Side-chain choices in a minibinder for CsoR

The starting design is a 91-residue minibinder that lays its third and fourth helices against a largely helical surface of CsoR, a copper-sensing transcriptional repressor from Actinomycetes. All structures and outcomes here are predictions from a structural model, plausible but untested by experiment.

Target sequence: MVGDEEAIGAVLNRLRRAQGQLAGVISMIEQGRECKDVVTQLAAVSRALDRAGFKIVATGLRECVTEGTASDGGTRKMGVDELEKLFLALA

Starting design: GRREQLRLLREIRGTYFDHVGSVPEENITDDDMRRIEHVRSLYDEGDAALGLSREFVYRMFIAVFARMILLGAEDDLFFKVYMLAKRLMRA

Predicted starting complex, target first:
Amino acid sequence: MVGDEEAIGAVLNRLRRAQGQLAGVISMIEQGRECKDVVTQLAAVSRALDRAGFKIVATGLRECVTEGTASDGGTRKMGVDELEKLFLALA
Amino acid sequence: GRREQLRLLREIRGTYFDHVGSVPEENITDDDMRRIEHVRSLYDEGDAALGLSREFVYRMFIAVFARMILLGAEDDLFFKVYMLAKRLMRA
Repeated sequence: MVGDEEAIGAVLNRLRRAQGQLAGVISMIEQGRECKDVVTQLAAVSRALDRAGFKIVATGLRECVTEGTASDGGTRKMGVDELEKLFLALA
Repeated sequence: GRREQLRLLREIRGTYFDHVGSVPEENITDDDMRRIEHVRSLYDEGDAALGLSREFVYRMFIAVFARMILLGAEDDLFFKVYMLAKRLMRA
């Protein structure tokens, strides 16, 4: 993500959004809101985290692809292998 | 199960080839066409399999994702494919 201010900003925006939504879930529980309402909002938090994870993986892959398939020597394969581990961790 | 795996695989295939079909022919190079056919062969392999390994799902995701980037797909379409691939991993 180094040198990609737009991607870093997008990830941070989604993480800050998720953080605020999670605080809202905690507040709903403290207020005694119905389980249905709490789970609905918690699903929104999960979705926001999914979008943040997506942006990280997509940015890394976009860098691997757009810099040419052979330009990194072994780094492209190692980059793809490392991205595999990240994708599986998020899956 | 296998039925859910095949449904998700077909949804990923449909999403990908719908995007390919939306790219003007003048913007598709001979290299693009070869890469598109590579993705088609991966889907054909997946359709024939009785079960899909995590390694196969990851390789398919990377191939599809890279081609959609090169063909100018928007982030929302990528996110759709990303989430379908995650569900396929768990099916």

From binder helix 3, Tyr58, Phe61, Ile62, Phe65, Ile69 and Leu70 cover a mostly nonpolar stretch that includes the target's Leu61, Val65 and Phe87. Helix 4 gathers Phe78, Phe79 and Tyr82 around target Phe54, while its Asp76 and Lys86 form salt bridges with target Arg51 and Asp50, respectively. This is our first working design, against which variants are compared until one replaces it.

1. What happens when Y82M puts a flexible chain in place of a ring on helix 4? The modelled interaction gets weaker. Tyr82 rests against target Phe54 and Phe87, whereas the methionine variant has no reliably predicted placement. Methionine is hydrophobic, but probably cannot reproduce the way tyrosine fits against those rings.

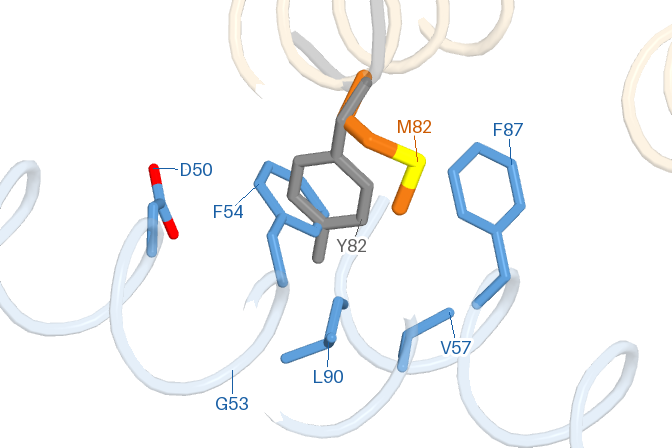
Y82M is shown with the old side chain in gray, the new one in orange and target residues, including Phe54 and Phe87, in blue. Here and below, any dashes link polar atoms that lie close in one sampled model; the text goes by what most predictions agree on, which may be fewer bonds.

2. How does F65I, on helix 3, fare? The calculation rates it about the same, so Phe65 stays. Phenylalanine reaches target Phe54, Ala58 and Leu61, while isoleucine keeps only Leu61. A smaller hydrophobic group appears sufficient here.

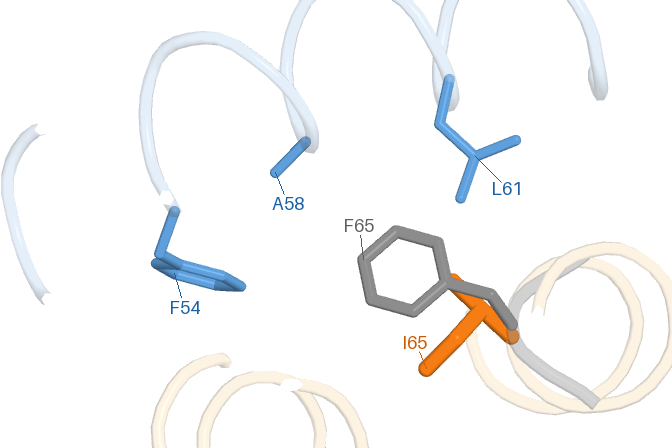
F65I is shown with target Phe54, Ala58 and Leu61.

3. What about a smaller ring on the same helix, with Y58H? Predicted affinity is essentially unchanged, and the mutation is set aside. Tyr58 touches target Val80, Leu83, Glu84 and Phe87 and hydrogen-bonds to the backbone of Val80 and Glu84. Histidine simply lies against Glu84 and Leu88, and binder Phe65 and Met89 lose some contact too. The tyrosine's hydrogen bonds seem to bring little net benefit.

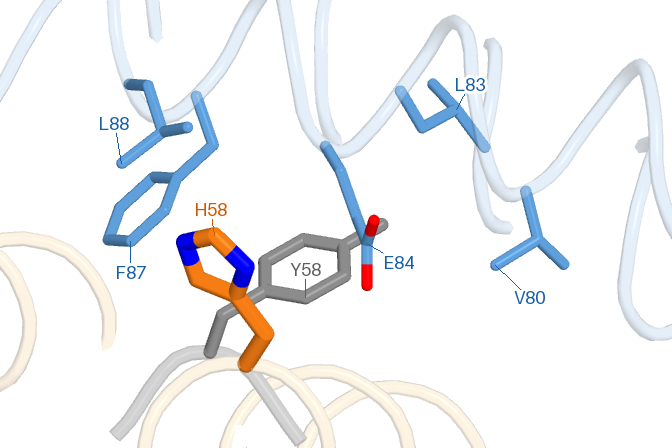
Y58H appears beside target Val80, Leu83, Glu84, Phe87 and Leu88.

4. What does an acid do on helix 4, in F79D? It is disfavored by the calculation. Phe79 lies against target Arg47, Asp50, Arg51 and Phe54; with aspartate, the binder's position becomes uncertain. Despite the nearby arginines, the site may need a broad nonpolar face to cover Phe54 and the carbon portions of the charged side chains.

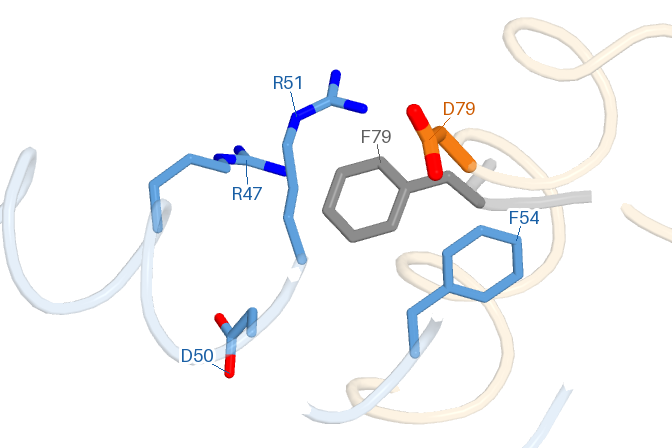
F79D is laid onto the earlier design's pose, beside target Arg47, Asp50, Arg51 and Phe54.

5. How does a short, branched side chain behave in Y82V? The modelled interface deteriorates, and no dependable arrangement of the complex emerges. Valine is presumably too short to span target Phe54 and Phe87 as tyrosine does.

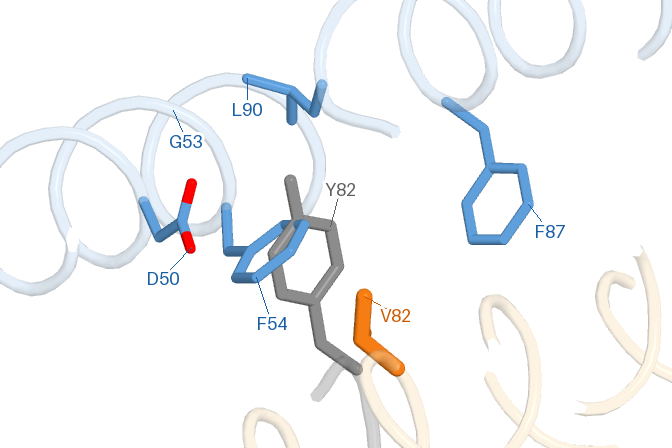
Y82V is shown with target residues including Phe54 and Phe87.

6. Over on helix 2, what follows from R35L? The modelled interaction holds steady, and Arg35 is retained. The arginine only grazes target Thr69 and leucine makes no lasting contact, so there is apparently little to gain or lose.

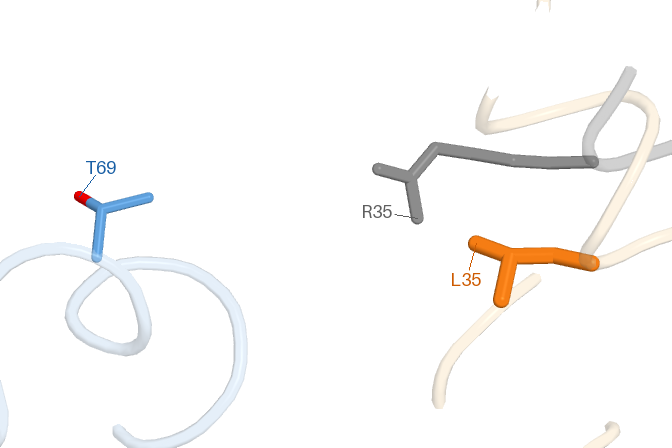
R35L appears with target Thr69.

7. What if Y82S offers a hydroxyl without the ring? This is expected to reduce affinity. Where tyrosine meets target Phe54 and Phe87, serine leaves the model unsure how the partners fit. A small polar group probably supplies too little surface for these aromatic neighbors.

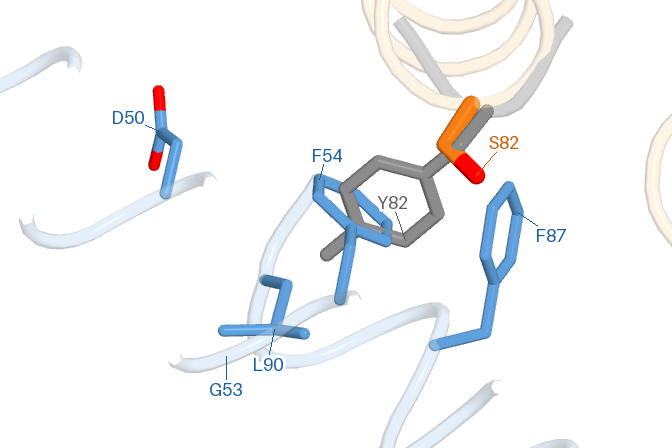
Y82S is drawn among target Asp50, Gly53, Phe54, Phe87 and Leu90.

8. Near the end of helix 4, what comes of M89V? The modelled interface improves, and this variant becomes the working design. Methionine contacts target Phe87, Leu88 and Ala91; valine keeps Phe87 and Ala91. Added contact therefore cannot explain the gain, though a compact side chain may give up less freedom on binding.

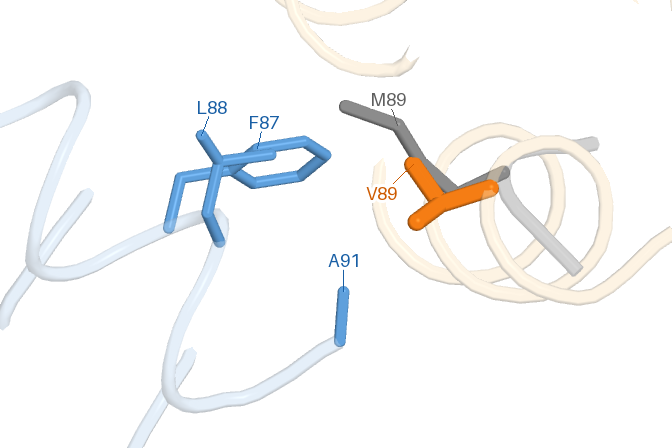
M89V is shown with target Phe87, Leu88 and Ala91.

9. How does exchanging one ring for another in F79H turn out? The modelled interaction gets weaker. In the working design, Phe79 sits against target Asp50, Arg51 and Phe54, but the histidine variant cannot be placed with confidence. Together with the aspartate result, this suggests a need for phenylalanine's size or nonpolar character.

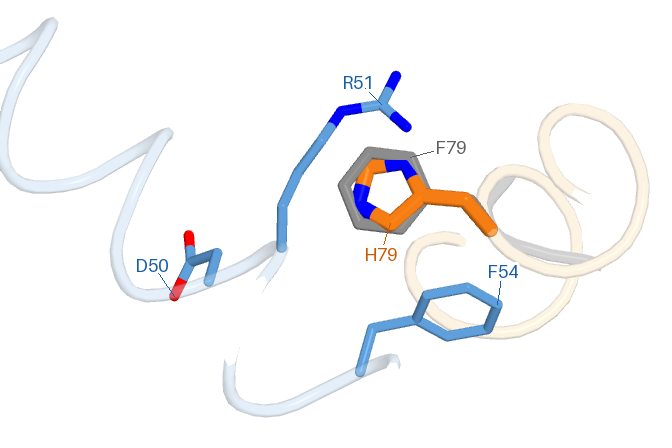
F79H appears beside target Asp50, Arg51 and Phe54.

10. What does lengthening an acid on helix 4 do, in D76E? The calculation has no clear preference, so Asp76 remains. Both side chains form a salt bridge with target Arg51, whose flexibility may accommodate the extra methylene group.

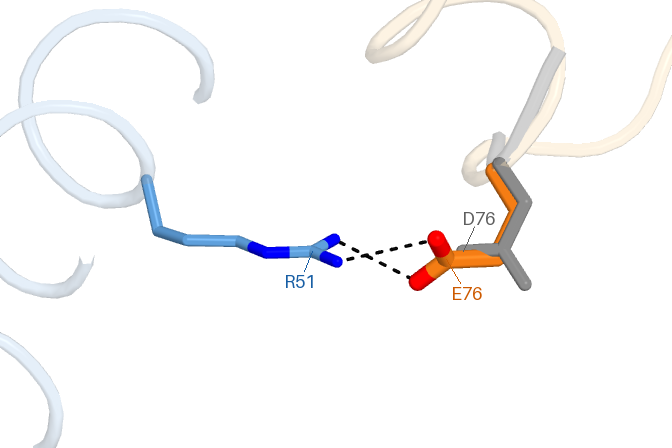
D76E is shown with target Arg51.

11. And if K86Y trades a charge for a ring on that helix? This is expected to reduce affinity sharply. Lys86 pairs with target Asp50, hydrogen-bonds to the backbone of Leu90 and touches Ala91. Tyrosine cannot form that salt bridge, and its bulk may fit poorly, which could explain why no convincing complex is predicted.

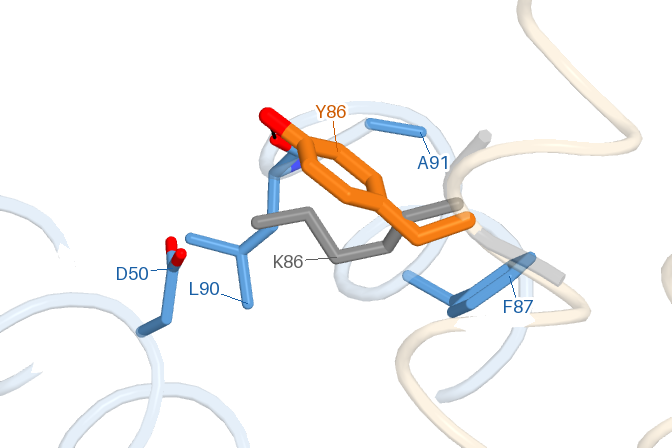
K86Y is drawn with target Asp50, Phe87, Leu90 and Ala91.

12. What happens when Y82F removes only the hydroxyl? The variant is disfavored by the calculation. Phenylalanine keeps the ring that meets target Phe54 and Phe87, yet the binder's placement becomes unreliable. The whole tyrosine seems to matter, although its contacts show no hydrogen bond to the target that would explain why.

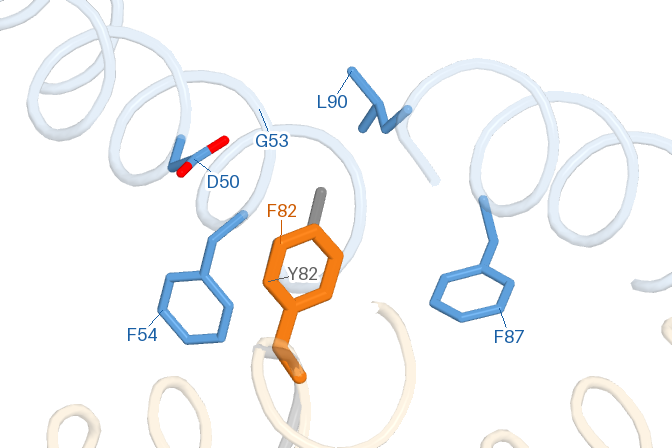
Y82F appears with target residues including Phe54 and Phe87.

13. At the tip of helix 4, how does R90F fare? The modelled interface deteriorates. Arg90 leans on target Ala91 in the working design, and with phenylalanine the predicted arrangement is doubtful. That contact explains little, though a flexible, charged residue may suit this edge better than a hydrophobic ring.

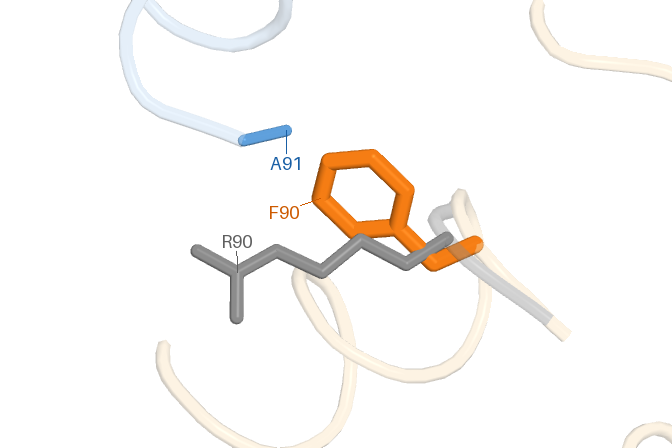
R90F is shown beside target Ala91.

14. What does leucine, a good helix former, do in Y82L? The modelled interaction gets much weaker. Tyrosine's contacts with target Phe54 and Phe87 give way to an ill-defined complex. Hydrophobicity alone again seems insufficient, but the contacts do not reveal why leucine costs more than the other replacements.

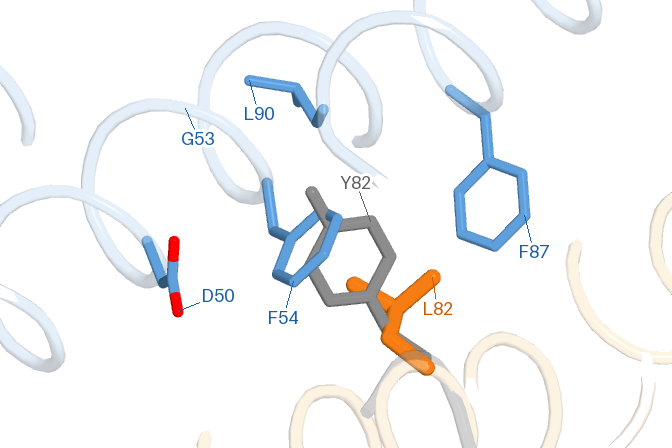
Y82L is drawn among target Asp50, Gly53, Phe54, Phe87 and Leu90.

15. Back on helix 3, what if Y58A leaves just a methyl group? This is expected to enhance affinity, and it joins M89V in the working design. Tyrosine's backbone hydrogen bonds to target Val80 and Glu84 disappear, and alanine nestles against Glu84, Phe87 and Leu88. Binder Ile62 now reaches target Leu83 and Glu84, and binder Ile69 reaches target Leu61. Removing bulk may let the helix settle closer.

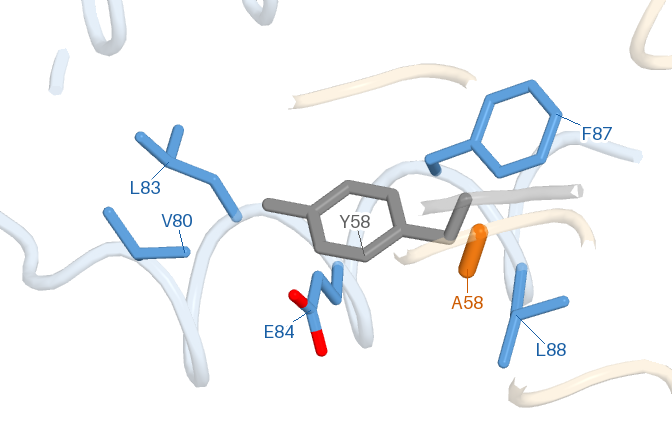
Y58A is shown with target Val80, Leu83, Glu84, Phe87 and Leu88.

16. How does swapping a ring for a branched chain on helix 4 play out in F78L? It is strongly favored by the calculation and is carried forward. Both residues touch target Phe54, and binder Asp75 now meets that ring as well. Leucine may allow a snugger fit around Phe54, although so modest a change in contacts only partly explains so large an effect.

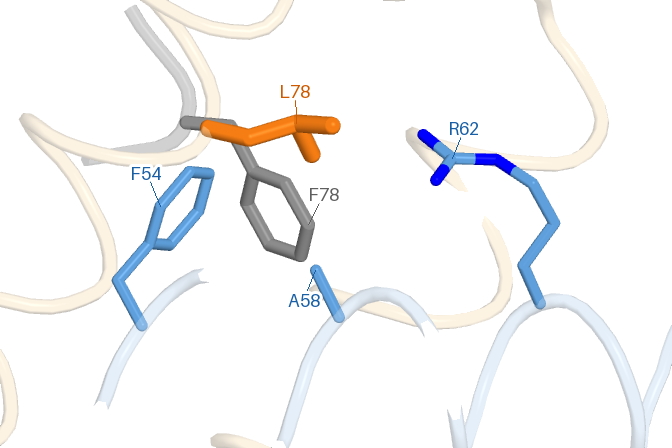
F78L appears with target Phe54, Ala58 and Arg62.

17. In this setting, what does F65M do on helix 3? Predicted affinity stays about level, and Phe65 is kept. The ring now rests on target Phe54, Val57, Ala58 and Leu61, while methionine merely brushes Phe54, Ala58 and Leu61. As with isoleucine, the position seems to tolerate lighter hydrophobic contact.

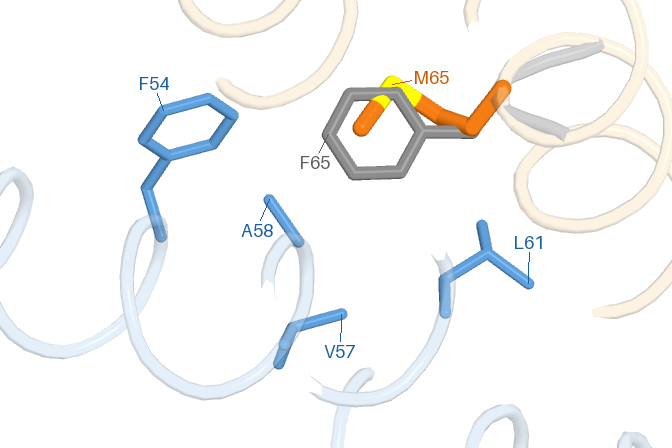
F65M is drawn with target Phe54, Val57, Ala58 and Leu61.

18. What comes of adding a charge to helix 2 with M33R? The modelled interface is neither better nor worse, and the mutation is not adopted. Neither side chain engages the target consistently, which probably accounts for the indifference.

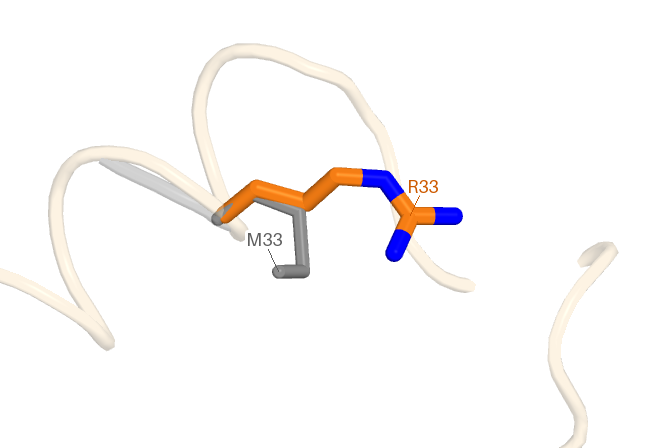
M33R is shown with no target residue near enough to be drawn.

19. How does a larger hydrophobic group on helix 3 fare, in A58I? The modelled interaction gets weaker, so Ala58 stays. Isoleucine touches the same target residues, Glu84, Phe87 and Leu88, but contacts shift elsewhere. Binder Tyr82 gains target Val57, while binder Ile62, Phe65 and Val89 lose their current contacts with target Leu83, Val57 and Leu88, respectively. The branched side chain may prop the surfaces apart.

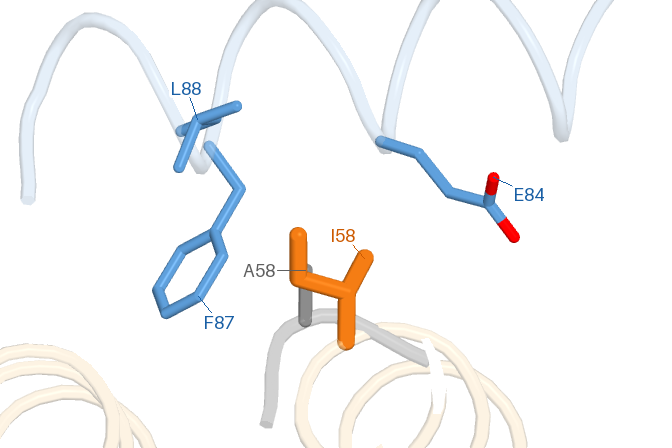
A58I appears beside target Glu84, Phe87 and Leu88.

The best design overall is variant 16, which carries Y58A, F78L and M89V. The calculation favors it far above the starting design and predicts its interface with confidence.

Final design: GRREQLRLLREIRGTYFDHVGSVPEENITDDDMRRIEHVRSLYDEGDAALGLSREFVARMFIAVFARMILLGAEDDLLFKVYMLAKRLVRA

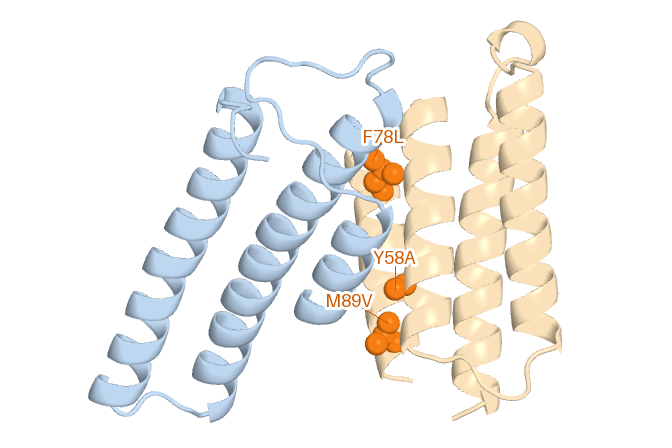
The whole final complex is shown with the target in pale blue, the binder in pale orange and the side chains that differ from the start as orange spheres.

So what does CsoR want from a binder? The predictions favor close nonpolar packing around target Phe54, Leu61 and Phe87, bordered by salt bridges. On binder helix 4, they favor phenylalanine at 79, tyrosine at 82 and lysine at 86, the last paired with target Asp50. Either acid serves at binder position 76 opposite target Arg51, and in the final design binder Asp75 also pairs with target Lys55. On helix 3, Phe61, Ile62, Ile69 and Leu70 supply hydrophobic contact, though none is varied here, and position 65 accepts phenylalanine, isoleucine or methionine.

Elsewhere the calculation prefers compact side chains on the binder: alanine at 58, leucine at 78 and valine at 89. It argues against extra bulk at 58, aspartate or histidine at 79, tyrosine at 86, phenylalanine at 90 and every replacement tried for Tyr82, even phenylalanine. Positions 33 and 35 on helix 2 appear to matter little.